# Minibinder mutations against CcmA

An arginine stands out on one strand of this site, flanked by a leucine and a phenylalanine. The target is CcmA from Sediminispirochaeta, annotated as an integral membrane protein involved in cell shape determination, and the binder is a 76-residue minibinder. All structures and effects here come from computed models of the complex, not from measurement.

Target sequence: MARQQNKRKASATATTLGPQTVLKGILRFSDSLTIKGVFDGEIEASGHLVVEKGSRVKADIKVSSAVVSGSVTGNILAEEKLEMDSNGQVFGNVRTRRLRIADGVLFEGTCEMIKDPSGVDVFSTRGEKLKKTVTSV

Starting binder: SRRYSLKMNVEADGKPYVILASFVDENGKEGPVTIKDEDADDVKASLSWKDDDTAVLDMDLNGNKIELEVPLSELQ

Predicted structure:
């Protein structure tokens, strides 16, 4: 089936750091970015981050949302949502409002859920560790 | 011996776009960077100095603003 190349010019971009990219530094972006290569440093964005299968990211990450299918070492603040997909590996502490962890994910670290500060006297889990070893075959 | 230069190539002949930026130290060593956007029609990129020791790659890919800040000490 032929691809619809011309229709995709009007849609949101699919910006990627390619699989041969090896970067160290501070990365900021405003929309979305997919990492397929190796990155070491800091990532800060108001948008969406995808860490693709096969990528290796060693960074403190602050984004609005993220999907991790590759390897992340470092702390992740995903203010709205963090998904760890079936091949994902996360080593470090995470903070997010919503968390989804698929079967087969390796997560070693703590998880803190971001509370809605508007008007509720809820208690929160402080410094909770969440360890889930991948059992998928 | 105390100078760094910036070198950038942007290939925009069709898609995807590939941006190759290099930071060349006094010994001629370079570090490659590859950024692709398969759907970008409007690519703007610049490579500049933030200060004596920090280079900045700024890009705008159809409104997706990307800033990569690279400390030159990390190119050793």
């Amino acid at each position: 089936m032929a691809r619809q190349q011309n229709k995709r010019k009007a849609s949101a971009t699919a910006t990627t750091l390619g699989p041969q990219t090896v970067l160290k530094g501070i990365l900021r972006f405003s929309d979305s970015l997919t990492i397929k290569g190796v990155f070491d440093g800091e990532i800060e964005a108001s948008g969406h981050l995808v860490v693709e299968k096969g990528s290796r990211v060693k960074a403190d990450i602050k984004v609005s949302s993220a999907v991790v299918s590759g390897s992340v070492t470092g702390n992740i603040l995903a203010e709205e949502k963090l998904e760890m997909d079936s091949n994902g590996q996360v080593f470090g502490n995470v903070r997010t409002r919503r968390l989804r962890i698929a079967d087969g994910v390796l997560f070693e670290g703590t998880c803190e859920m971001i509370k809605d500060p508007s008007g509720v006297d809820v208690f929160s889990t402080r410094g909770e560790k969440l360890k889930k070893t991948v059992t998928s075959v | 011996s105390r100078r760094y230069s910036l070198k950038m190539n942007v290939e925009a002949d069709g898609k995807p776009y590939v941006i190759l930026a290099s930071f060349v130290d006094e010994n001629g060593k370079e570090g490659p960077v590859t950024i692709k956007d398969e759907d970008a029609d409007d690519v703007k990129a610049s490579l500049s100095w933030k200060d004596d020791d920090t280079a900045v790659l700024d890009m705008d890919l159809n409104g997706n603003k990307i800033e990569l800040e690279v400390p030159l000490s990390e190119l050793q």

At the start, binder strand 6 pairs with target I26, R28 and S30, while binder strand 3 pairs with target T16 and G18. Mutations are always in the binder. Each mutant is made from the running best, and only improvements are carried forward.

## 1. Positions 5, 17 and 37

The mutant with S to N at position 5, Y to R at 17 and D to G at 37 shows essentially no change in predicted affinity. Positions 5 and 17 make no steady target contact, and glycine gives up loop residue D37's contacts with target A14 and T15. The binder shifts, with strand 1 replacing strand 3 against target G18 and L23, which may compensate.

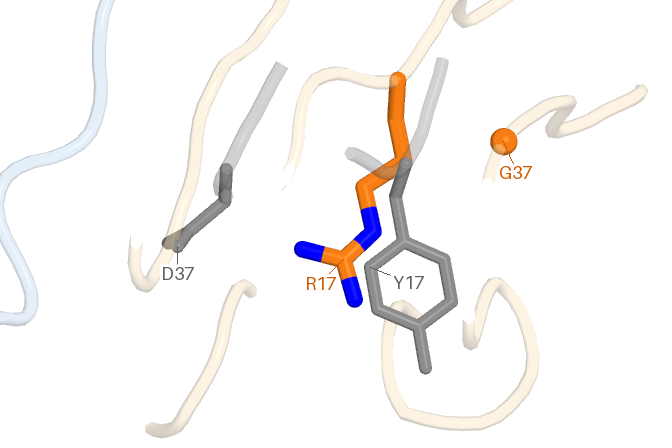
D to G at 37 and Y to R at 17, with the old binder laid onto the new pose: old side chains are gray, new ones orange, and target residues, here too distant to draw, blue. The close-ups each come from a single predicted structure, whose polar contacts are dashed; a bond that most other predictions lack is treated as absent in the text.

## 2. Positions 15, 41 and 74

The binder bearing K to M at position 15, D to Y at 41 and E to I at 74 is predicted to engage the target less tightly than the running best does. It has no reliable placement. Only E74 touched the target beforehand, so its lost salt bridge to target K24 is a possible cause, though not an isolated one.

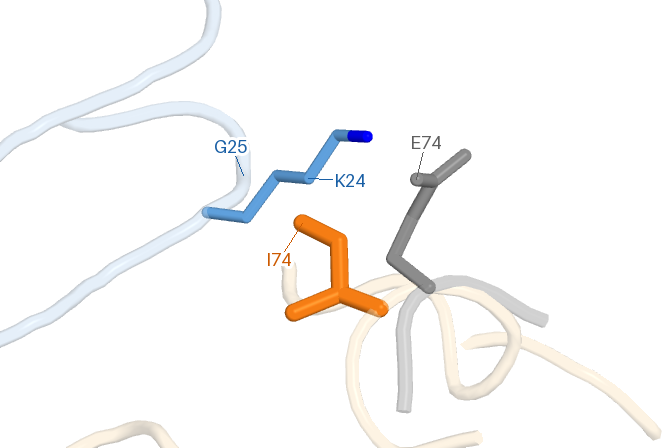
E to I at 74, laid onto the earlier pose, with target K24 and G25.

## 3. Positions 34, 38 and 68

The model says T to S at position 34, E to Q at 38 and L to V at 68 together weaken the interface. The pose becomes uncertain. T34 bonded through its backbone and E38 only grazed the target, so suspicion falls on valine, which may be too short to reach target L23 and L27 as leucine did.

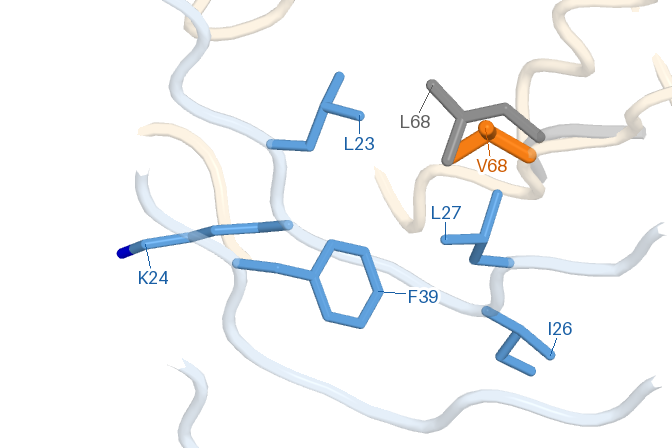
L to V at 68, with target L23, L27 and F39.

## 4. Position 65

With K to P at position 65, the modelled complex holds about as tightly as the running best. Proline lacks an amide hydrogen, and this strand 6 position loses its backbone bonds to target S30. Strand 1 again takes over from strand 3, perhaps offsetting the loss.

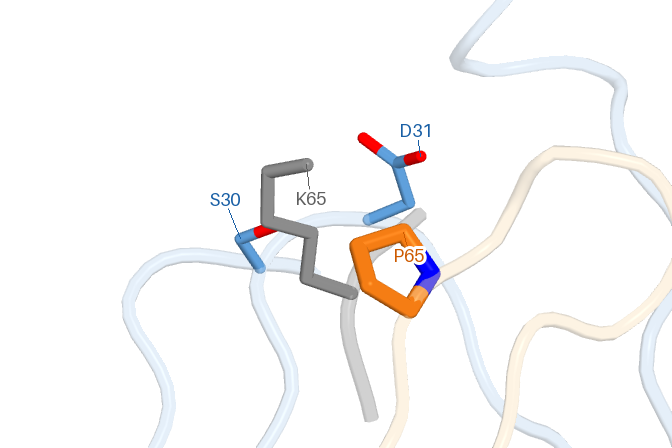
K to P at 65, with target S30 and D31.

## 5. Positions 35, 67 and 69

The mutant with I to L at position 35, E to R at 67 and E to D at 69 shows a large loss in predicted affinity. No dependable pose emerges. I35 lay against target L17, and both glutamates formed salt bridges with target R28. Arginine at 67 plausibly repels that residue, though the other mutations may contribute.

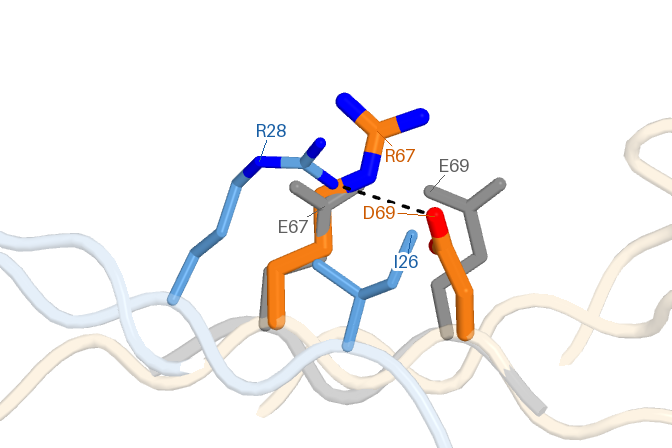
E to D at 69 and E to R at 67, with target I26 and R28.

## 6. Positions 37, 65 and 68

The binder bearing D to L at position 37, K to Y at 65 and L to E at 68 is expected to engage the target far less tightly than the running best does. Its position is unresolved. Glutamate would bring charge against nonpolar target L23 and L27, and leucine cannot keep D37's hydrogen bond to target T15. Either could matter.

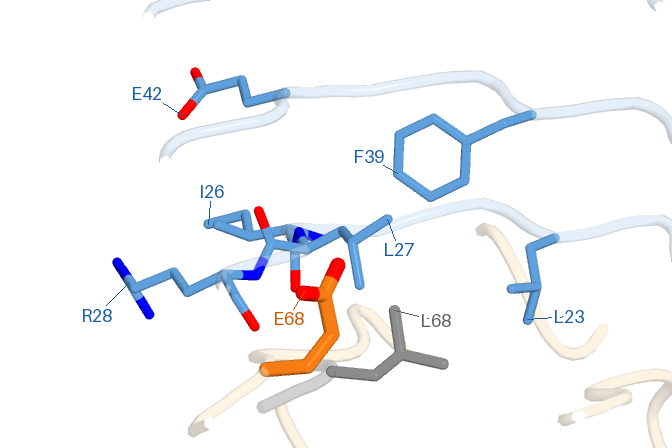
L to E at 68, laid onto the earlier pose, with target L23, L27 and F39.

## 7. Position 65

The model says K to M at position 65 leaves the interface about as strong. Methionine keeps the backbone bonds to target S30 and also rests against it, suggesting that lysine's charge adds little.

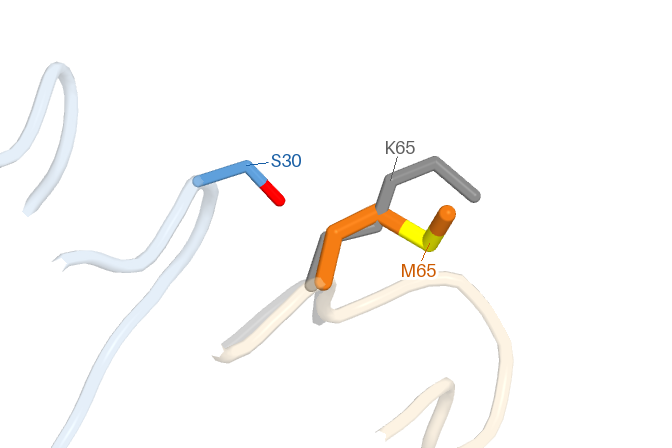
K to M at 65, with target S30.

## 8. Position 71

With P to F at position 71, the modelled complex holds less tightly than the running best. Proline, in strand 6, only brushed target G25, and the mutant cannot be placed with confidence. The contacts do not explain this; added bulk or lost backbone rigidity might.

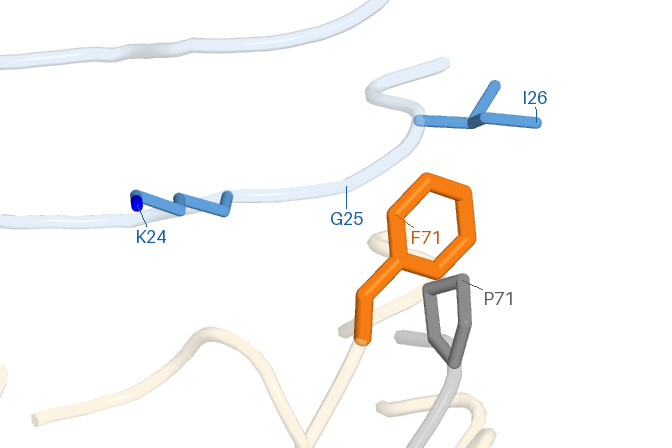
P to F at 71, with target K24, G25 and I26.

## 9. Positions 15, 61 and 70

The mutant with K to N at position 15, L to D at 61 and V to A at 70 has roughly unchanged predicted affinity. In strand 5, position 61 trades packing against target T15 for a hydrogen bond to it. Position 70 still skims target K24, and 15 stays off the interface. The pose shifts, shedding strand 3 contacts and bringing binder M8 onto target L23.

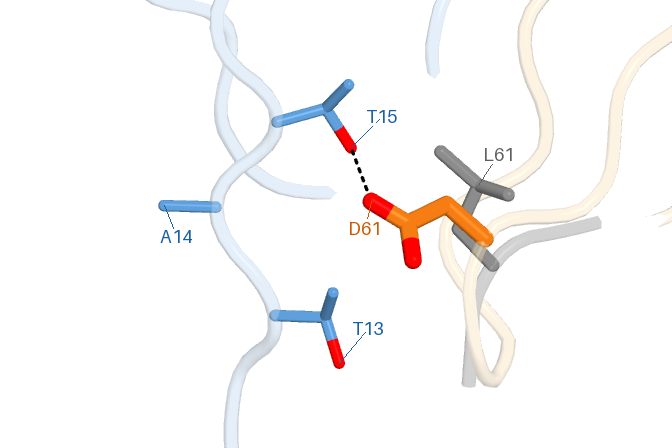
L to D at 61, with target T13, A14 and T15.

## 10. Position 68

The binder bearing L to D at position 68 is predicted to engage the target far less tightly than the running best does. This mutation alone leaves no credible pose. Burying a carboxylate against target L23 and L27 is probably costly, and a need for leucine-sized nonpolar packing would also fit the valine and glutamate mutants.

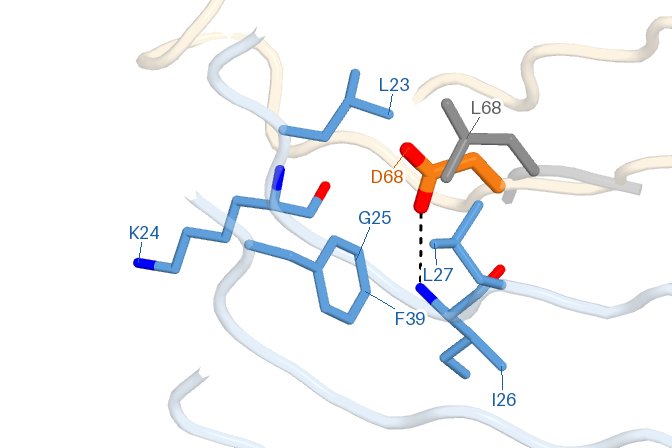
L to D at 68, with target L23, L27 and F39.

## 11. Positions 36, 61 and 65

The model says K to M at position 36, L to E at 61 and K to N at 65 together weaken the interface. The lysines made backbone bonds to target T16 and S30, and L61 leaned on target T15. With no trustworthy pose, and other substitutions tolerated at 61 and 65, the cause is unclear.

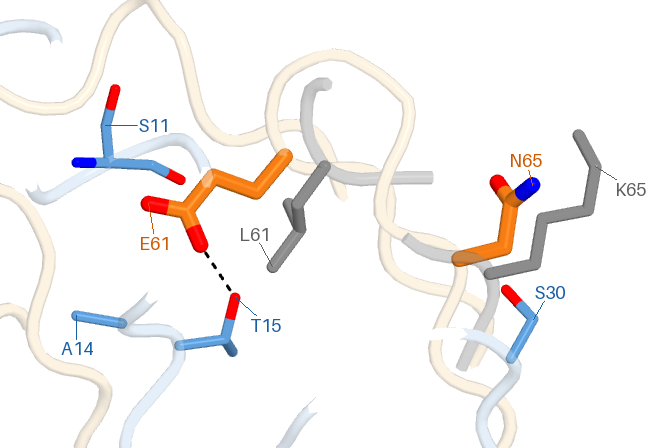
K to N at 65 and L to E at 61, with target A14, T15 and S30.

## 12. Position 70

With V to T at position 70, the modelled complex holds far more tightly than the running best, and this mutant takes its place. Valine only skimmed target K24. Threonine is similar in size but carries a hydroxyl, and it hydrogen bonds to that residue's backbone.

The pose also shifts from strand 3 to strand 1: binder M8 meets target L23, while binder N9 and E11 pair with target G18 and T16. Similar shifts brought no gain earlier, so the threonine's new bond is the likelier explanation.

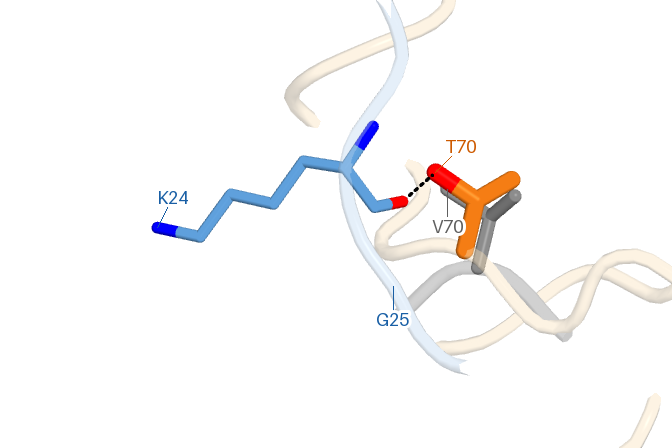
V to T at 70, with target K24 and G25.

## 13. Positions 24, 37 and 74

The mutant with V to T at position 24, D to G at 37 and E to S at 74 gains predicted affinity and becomes the running best. Binder positions 24 and 37 lie off the interface in this pose, and serine sits against target K24 as glutamate did. The contacts leave the gain unexplained.

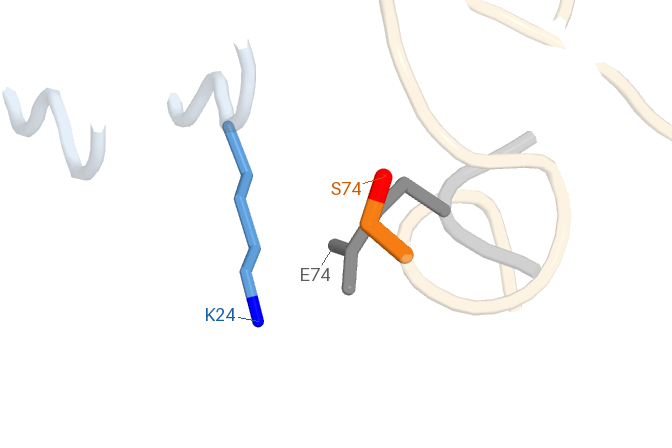
E to S at 74, with target K24.

## 14. Positions 7, 49 and 61

The binder bearing K to E at position 7, W to F at 49 and L to M at 61 is predicted to engage the target more tightly than the running best does, and all three are kept. Only 61 contacts the target, where flexible methionine may fit T15 better than leucine, though no mutant isolates this. The gain comes despite binder E69 losing its salt bridge to target R28.

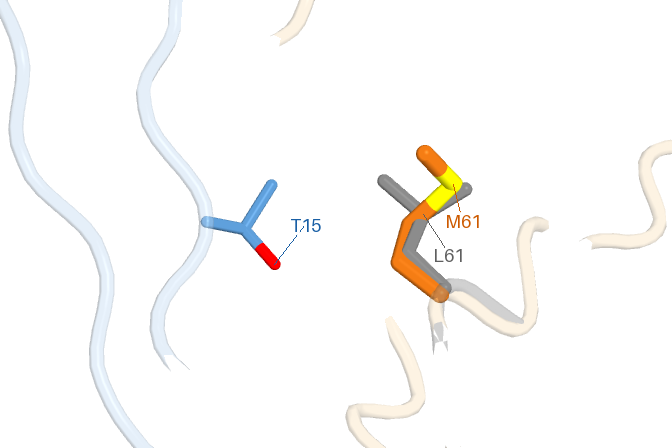
L to M at 61, with target T15.

## 15. Positions 17, 61 and 74

The model says Y to R at position 17, M to L at 61 and S to E at 74 together greatly weaken the interface. Leucine still meets target T15, glutamate touches target K24 more than serine did, and 17 stays out of contact, so the contacts offer little explanation. Two mutations undo parts of earlier improved mutants, and losing tyrosine might disturb the binder's strand 2.

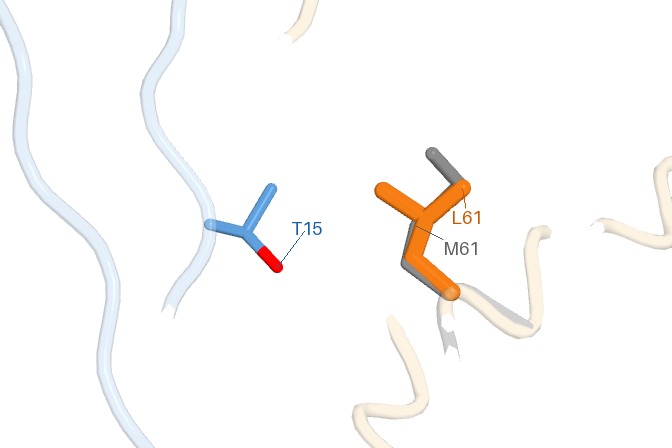
M to L at 61, with target T15.

## 16. Position 67

With E to D at position 67, the modelled complex holds about as tightly as the running best. The shorter acid keeps both the backbone pairing and the salt bridge with target R28. Binder E69 regains its bridge to that arginine and binder V10 meets target L17, without a clear benefit.

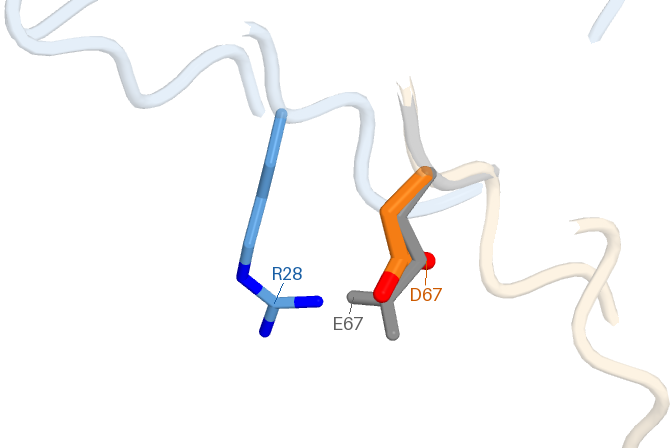
E to D at 67, with target R28.

## 17. Position 65

The mutant with K to R at position 65 shows about the same predicted affinity. Arginine keeps the backbone bonds to target S30, again suggesting that this side chain matters little.

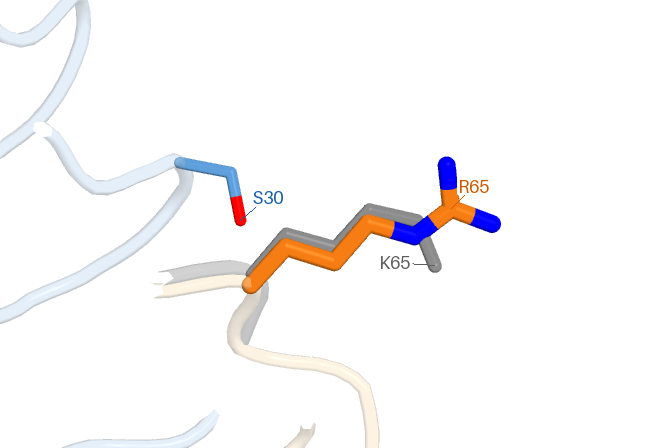
K to R at 65, with target S30.

## The best design and what the target favors

Mutant 14 is the best overall and is predicted to bind far better than the start, with a confidently modelled interface. It carries the new residues E7, T24, G37, F49, M61, T70 and S74.

Final binder: SRRYSLEMNVEADGKPYVILASFTDENGKEGPVTIKGEDADDVKASLSFKDDDTAVLDMDMNGNKIELETPLSSLQ

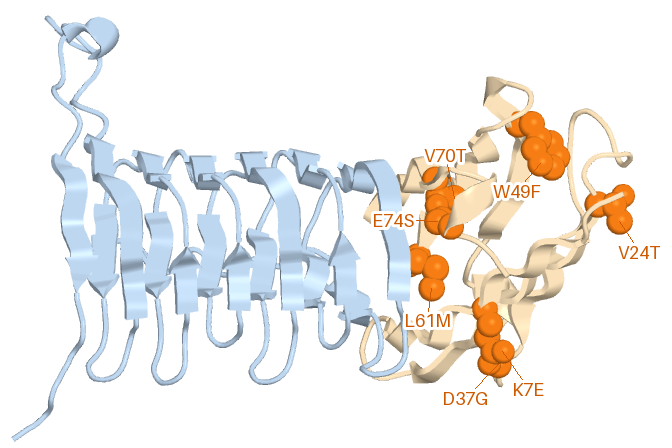
The final complex, with the target pale blue, the binder pale orange and side chains that differ from the start as orange spheres.

The predictions favor a binder that pairs backbones with two stretches of the target. Binder N9, E11 and D13 pair with target G18, T16 and A14, and binder K65, E67 and E69 with target S30, R28 and I26. Nonpolar side chains supply the packing: binder M8 on target L23, L68 on target L23 and L27, I66 on target T15 and F29, and M61 on target T15. Binder N64 adds hydrogen bonds around target T15 and S30 to S32.

The clearest predicted preferences are threonine at binder position 70, bonding to the backbone of target K24, and leucine at 68. Either acid at 67 suits target R28, and 65 accepts varied side chains. The models disfavor an acid at 68 most clearly, and also phenylalanine in place of P71. Arginine at 67 looks best avoided too, although that rests on a combined mutant.